A nanobody against the CRISPR-associated protein Csx3

The surface of Csx3 that this nanobody covered had a tryptophan in its N-terminal loop, flanked by charged strand residues and a helix with a lysine just beyond it. All structures and binding outcomes here were computed, and none was measured in an experiment.

The target: MGWNVKFQRFFFPQYTVIYFELGGTITPHILQLVKPPKADGKRGVIISGRGPIWLHSFLAHHYHYCKWVAHHDPRLGAVVVQSHSPDREVGEIIPFDLPKELLED

The starting nanobody, numbered straight along its chain: EVQLVESGGGLVQPGGSLRLSCAASGGTLEDDLMGWFRQAPGKEREFVAAIDVDDGKTAYADSVKGRFTISADNSKNTAYLQMNSLKPEDTAVYYCAKDSGNLDSDWGQGTLVTVSS

Modelled complex:
Amino acid sequence: MGWNVKFQRFFFPQYTVIYFELGGTITPHILQLVKPPKADGKRGVIISGRGPIWLHSFLAHHYHYCKWVAHHDPRLGAVVVQSHSPDREVGEIIPFDLPKELLED
Amino acid sequence: EVQLVESGGGLVQPGGSLRLSCAASGGTLEDDLMGWFRQAPGKEREFVAAIDVDDGKTAYADSVKGRFTISADNSKNTAYLQMNSLKPEDTAVYYCAKDSGNLDSDWGQGTLVTVSS
Repeated sequence: MGWNVKFQRFFFPQYTVIYFELGGTITPHILQLVKPPKADGKRGVIISGRGPIWLHSFLAHHYHYCKWVAHHDPRLGAVVVQSHSPDREVGEIIPFDLPKELLED
Repeated sequence: EVQLVESGGGLVQPGGSLRLSCAASGGTLEDDLMGWFRQAPGKEREFVAAIDVDDGKTAYADSVKGRFTISADNSKNTAYLQMNSLKPEDTAVYYCAKDSGNLDSDWGQGTLVTVSS
């Protein structure tokens, strides 16, 4: 059982990408310590990373202030799960892939 | 490579107190989490407490909340676990852990805490 969540933040003209990695199975207690990077409330946010359902739910709730919130599905793209904007609908799939060249080793 | 050395374990009566120390060498604590896990005989290692060294935020397992306090001293590269109101159920080997910058944790060798009459 571990505890480490590493975030990377990328700003694109249309949205912010919040990418995370886990070092292994993590304790839910880490939610009390995790500091997701700030996103831009005037844009949507795409959350990308492999992790437990409760971490994804926590992050989506954390970013509710953004124009819309999407989860990156590697097969589909970014799936919008929340929107405060007429520009994006819940269930919409935004074509998206995170270039591996941007990720830190 | 960061090396972690725990100290302060021992035998204590129920209701007593102990303070564990975890000294880090070969690196700094900045931007990292320091924490304690424990493993009782025949059980899986479980989370006890963690501190974000930069801002002082903490998290505790429910079983120790209100009794244990984690702290860190950056000037000494050391984390501490103050354990009060100890119970027999707290008997375990206590491991210090540090989140390294590469998604792996560094672990100490452990210090034994025995709470017994």

At the start, the binder's Leu33, Phe37, Ala50, Ala97, Asp99 and Ser105 surrounded target Trp3. Binder Phe47 and Ala59 lay along the helix, Asp52 and Asp55 formed salt bridges with target Lys35, and Leu103 rested on target Glu21 and Gly23.

The first mutant put serine in place of Asp99 and alanine in place of Ser105, both in CDR3. The originals hydrogen-bonded to target Asn4 and Trp3, respectively. Predicted binding was weaker than for the start. No reliable complex emerged, perhaps because those bonds had helped position the loop.

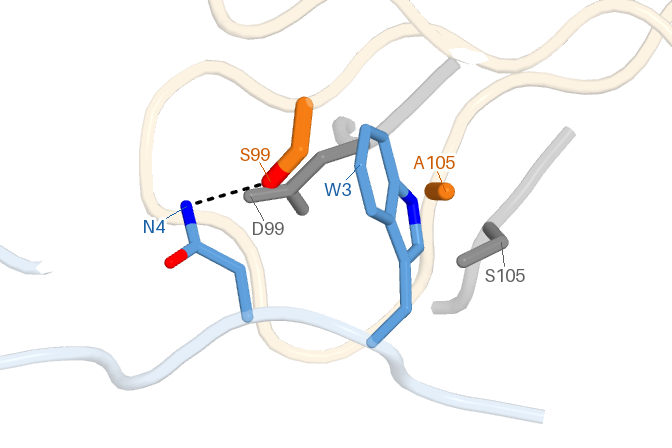
Serine in place of Asp99 and alanine in place of Ser105, with old side chains gray, new ones orange, and target Trp3 and Asn4 blue. These views use one predicted model apiece and draw its polar contacts as dashes; the description keeps to bonds found in a majority of the models.

Again from the start, serine went in place of Asp32 in CDR1 and glycine in place of Asn102 in CDR3. Neither original touched the target consistently. Predicted binding became much stronger, making this the running best. Ser32 made no lasting contact, while Gly102 grazed target Asn4, Val5 and Lys6. Glycine may have let the loop settle closer, though either swap could have contributed.

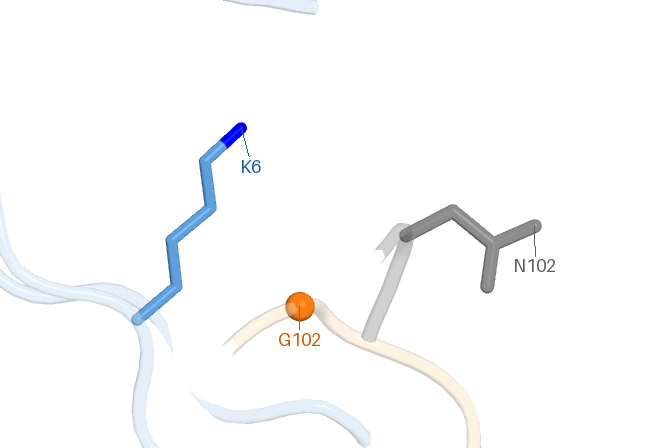
Glycine in place of Asn102, with target Lys6.

Next came asparagine in place of Asp31, a CDR1 residue clear of the target, and tryptophan in place of Thr58, which brushed target Gln32 and Leu33 from CDR2. Predicted binding was essentially unchanged, and neither swap was kept. Asn31 stayed clear and even tryptophan only brushed the same pair, suggesting that both positions were peripheral.

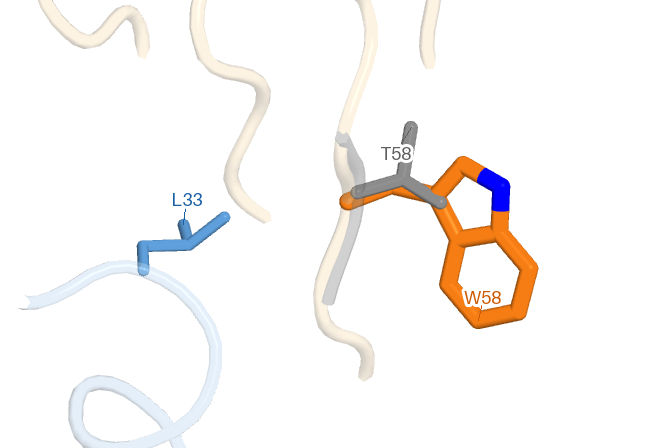
Tryptophan in place of Thr58, with target Leu33.

Another mutant had isoleucine in place of Gly101, which grazed target Val5 and Lys6, and threonine in place of Ser105, by now hydrogen-bonded to target Trp3 and Asn4. It was predicted to bind much more weakly. Ile101 leaned on Lys6, while Thr105 pressed against Trp3 and bonded to the backbone of target Met1 instead. Either branched side chain may have distorted CDR3.

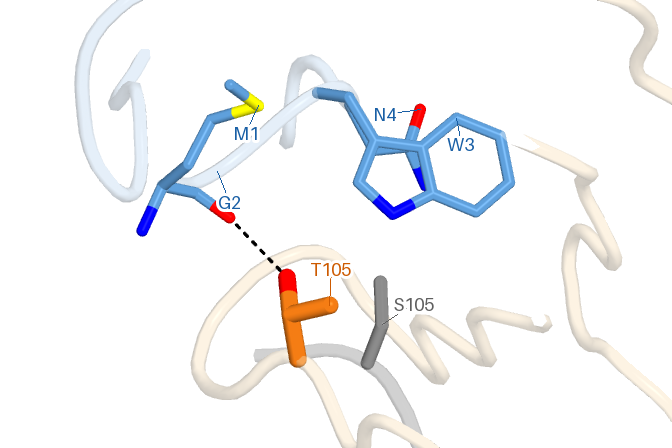
Threonine in place of Ser105, with target Met1 through Asn4.

Aspartate then returned in place of Ser32, which had no lasting contact, alongside serine in place of Asp99, which touched target Trp3 and bonded to Asn4. Predicted binding weakened sharply. Asp32 remained disengaged, and Ser99 touched both target residues without the hydrogen bond. That loss was a plausible cause, though the reversal at 32 could also have mattered.

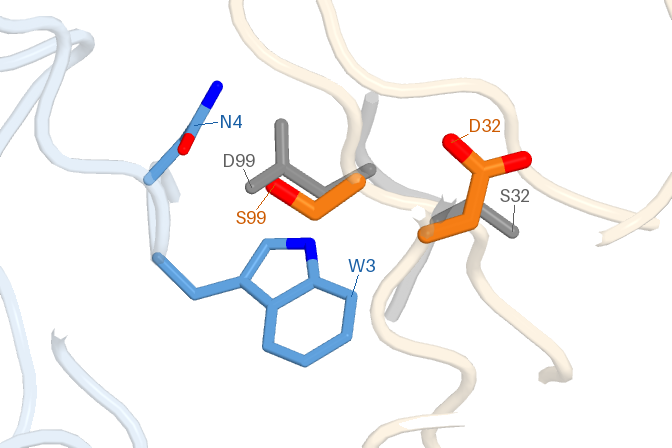
Serine in place of Asp99 and aspartate in place of Ser32, with target Trp3 and Asn4.

In CDR3, threonine went in place of Ala97, against target Trp3, and isoleucine in place of Leu103, against target Lys6, Glu21 and Gly23. Predicted binding held about level, so the running best stood. Thr97 added a hydrogen bond to Trp3, while Ile103 covered target Glu21, Leu22 and Gly23 and paired backbones with Gly2. A similar hydrophobic side chain apparently sufficed, and the new bonds brought no net gain.

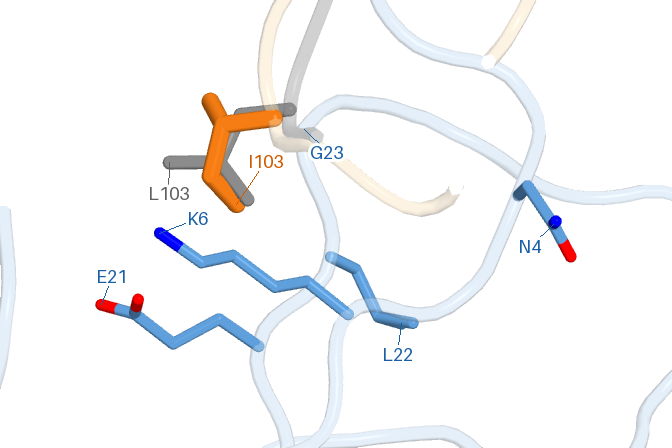
Isoleucine in place of Leu103, with target Lys6, Glu21, Leu22 and Gly23.

The following mutant put serine in place of Leu103, on that same patch, and glutamate in place of Asp104, which skimmed target Asn4. Much weaker predicted binding resulted. Ser103 only grazed target Gly2 and Gly23, and Glu104 found no regular partner. Serine was probably too small and polar to cover the hydrocarbon stretches of target Lys6 and Glu21.

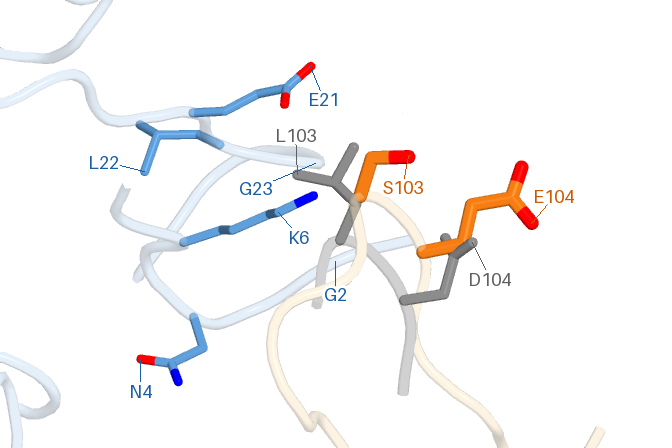
Serine in place of Leu103 and glutamate in place of Asp104, with target Asn4, Lys6, Glu21 and Gly23.

Then came glycine in place of Asp99 and aspartate in place of Ser105, both of which had engaged target Trp3 and Asn4. Predicted binding was far weaker. Gly99 scarcely reached either, while the new aspartate lay against target Gly2 and Trp3, bonding to the latter's backbone. Losing the hydrogen bonds to Asn4 may have loosened the loop's hold.

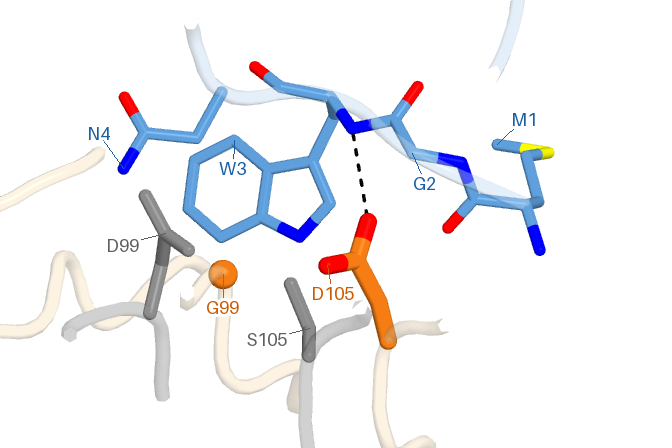
Aspartate in place of Ser105 and glycine in place of Asp99, with target Met1 through Asn4.

Aspartate in place of Ser105, the partner of target Trp3 and Asn4, was also paired with asparagine in place of Gly102, which skimmed target Asn4 through Lys6. Predicted binding came out weaker. The aspartate bonded to Trp3 but not Asn4, Asn102 grazed only Lys6, and binder Leu103 left that lysine. The milder loss hinted that removing Asp99 had hurt the previous mutant.

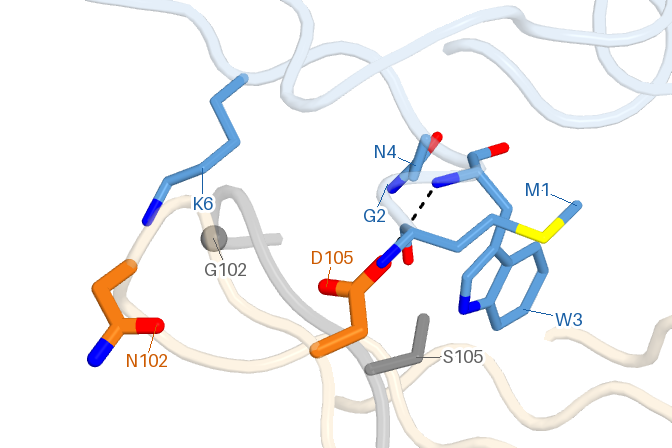
Aspartate in place of Ser105 and asparagine in place of Gly102, with target Trp3, Asn4 and Lys6.

In CDR2, tyrosine went in place of Asp55, salt-bridged to target Lys35, and leucine in place of Ala59, seated against target Gln32 and Leu33. Predicted binding weakened greatly, and the nanobody could not be placed reliably. Lost charge pairing, crowding against the helix, or both could have been responsible.

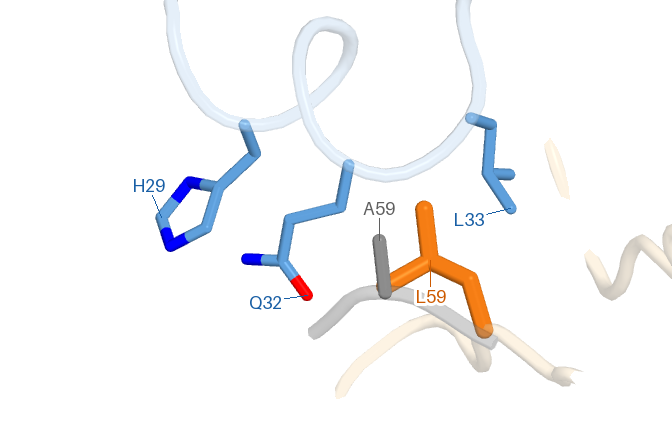
Leucine in place of Ala59, with target His29, Gln32 and Leu33.

The next pairing was glutamate in place of Ala59, on that helix, and asparagine in place of Ser105, bonded to target Trp3 and Asn4. This gave far weaker predicted binding, with no trustworthy arrangement to inspect. A long, charged side chain may have fitted poorly where alanine sat, but the asparagine could equally have been at fault.

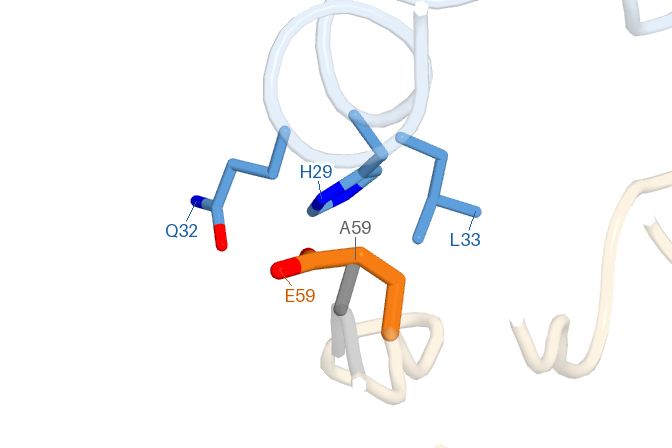
Glutamate in place of Ala59, with target His29, Gln32 and Leu33.

Asparagine in place of Ser105, at the same Trp3 and Asn4 site, then accompanied valine in place of Thr58, which lightly touched the target helix. Predicted binding was much weaker. Val58 kept that light touch, and Asn105 bonded to Trp3 but not Asn4. Since position 58 had accepted tryptophan, extra bulk at 105 seemed the likelier cause.

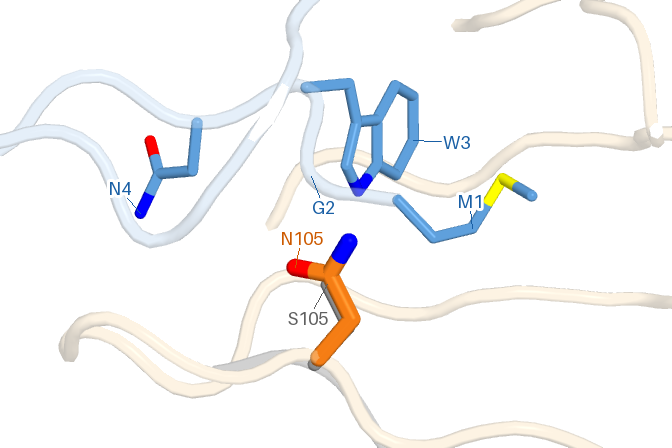
Asparagine in place of Ser105, with target Met1 through Asn4.

Tyrosines went in place of Asp52, paired with target Lys35, and Ala59, against target Gln32 and Leu33. The prediction was for far weaker binding, with no dependable placement. Removing a negative charge and forcing rings into a close fit were both plausible reasons.

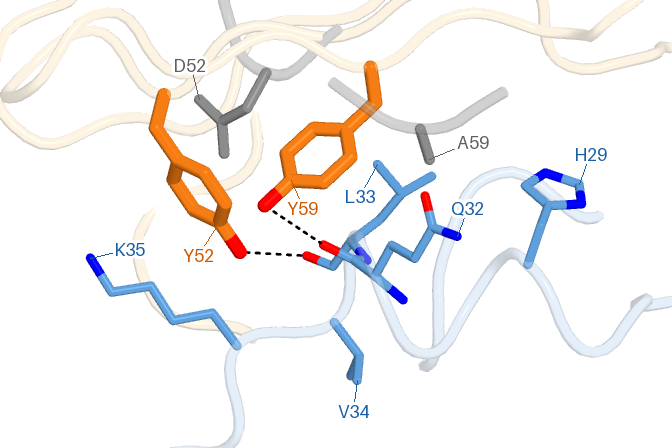
Tyrosines in place of Ala59 and Asp52, with target His29, Gln32, Leu33 and Lys35.

Back in CDR3, asparagine went in place of Ser100, which had no regular partner, and threonine in place of Asp104, which skimmed target Asn4. Predicted binding grew stronger, and both swaps joined the running best. Asn100 stayed clear, and Thr104 grazed target Met1 and Gly2. Binder Leu33 and Asp99 settled against Asn4 and Trp107 bonded to the Met1 backbone, although some contacts lapsed, including Ser105's bond to Asn4. The benefit may have come indirectly, through a reseated loop.

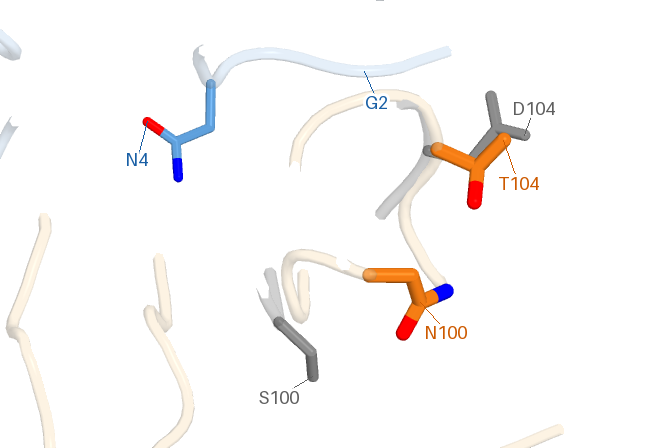
Threonine in place of Asp104 and asparagine in place of Ser100, with target Gly2 and Asn4.

On that background came glutamine in place of Leu103, resting on target Lys6 and Glu21, and threonine in place of Ser105, bonded to target Trp3. Binding was predicted to be far weaker. Gln103 kept Lys6 but traded Glu21 for a bond to the backbone of target Asp105. Binder Thr105 bonded to Trp3 and the Met1 backbone, while Trp107 lost both partners. New hydrogen bonds apparently could not replace the lost packing.

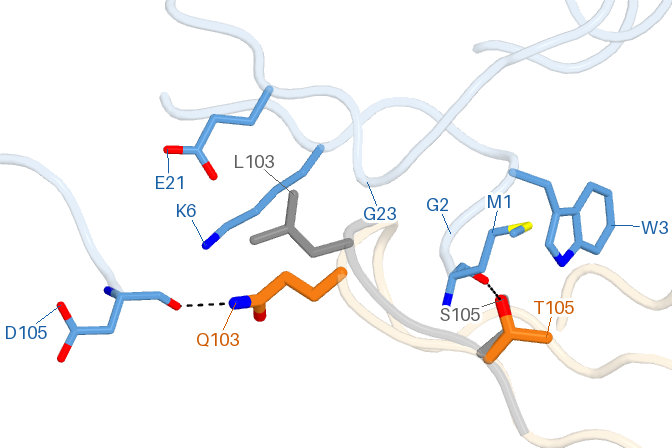
Glutamine in place of Leu103 and threonine in place of Ser105, with target Met1, Trp3, Lys6, Glu21 and Asp105.

In CDR2, histidine went in place of Ile51, which brushed target Leu33, and alanine in place of Thr58, which brushed it and Gln32. Predicted binding hardly moved, and the swaps were dropped. Both light contacts persisted, suggesting that these side chains contributed little, even as binder Lys57 and Ala59 gained contacts on the helix.

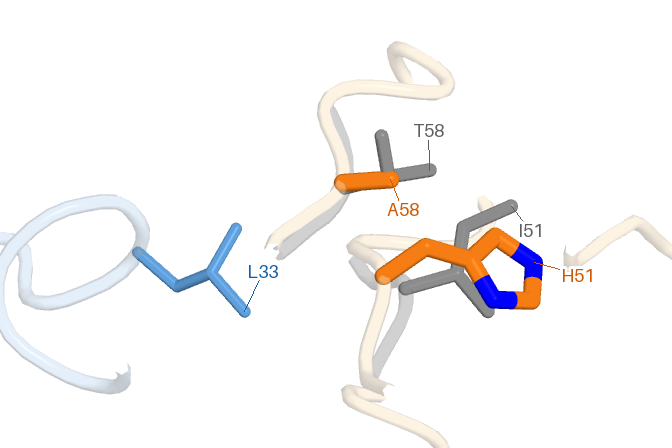
Alanine in place of Thr58 and histidine in place of Ile51, with target Leu33.

Another mutant restored asparagine in place of Gly102, which skimmed target Asn4 through Lys6 and Gly23, and aspartate in place of Thr104, which grazed target Met1 and Gly2. Predicted binding turned much weaker. Asn102 brushed only Lys6 and Asp104 held no lasting contact, suggesting that at least one of the replaced residues had helped seat CDR3.

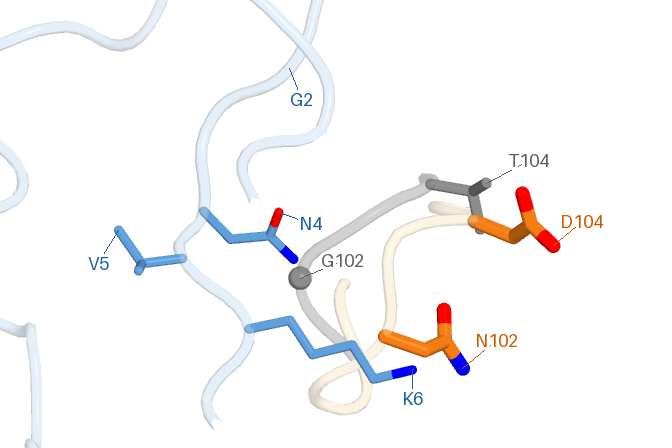
Asparagine in place of Gly102 and aspartate in place of Thr104, with target Gly2, Asn4, Val5 and Lys6.

The best design overall carried serine in place of Asp32, asparagine in place of Ser100, glycine in place of Asn102 and threonine in place of Asp104. Its predicted binding was much stronger than the start's, with a confidently modelled interface.

Its sequence: EVQLVESGGGLVQPGGSLRLSCAASGGTLEDSLMGWFRQAPGKEREFVAAIDVDDGKTAYADSVKGRFTISADNSKNTAYLQMNSLKPEDTAVYYCAKDNGGLTSDWGQGTLVTVSS

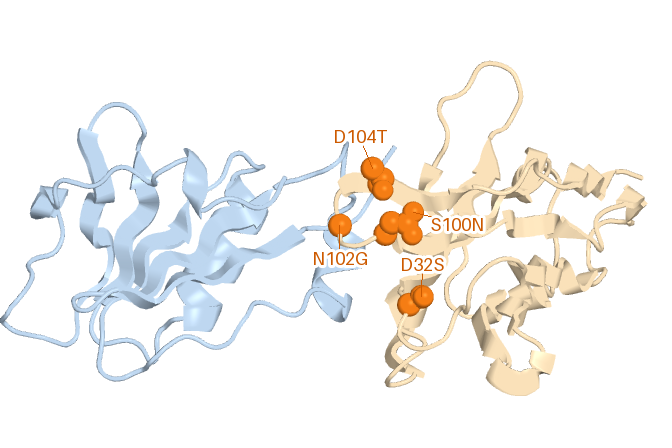
The final complex, with the target pale blue, the binder pale orange and side chains changed from the start as orange spheres.

The predictions favored a binder that enclosed target Trp3 with Leu33, Phe37, Ala50, Ala97 and Trp107, and secured that loop through Asp99 and a small serine at 105. They favored leucine or isoleucine at binder position 103, a compact alanine at 59 against the helix, and aspartates at 52 and 55 facing target Lys35. The gains came at positions with little direct contact, most plausibly from glycine at 102 and neutral threonine at 104. Because swaps always came in pairs, each preference remained an inference. The changes to avoid were bulk at 59, a small or polar residue at 103, removal of the interface aspartates, and every tested replacement of Ser105.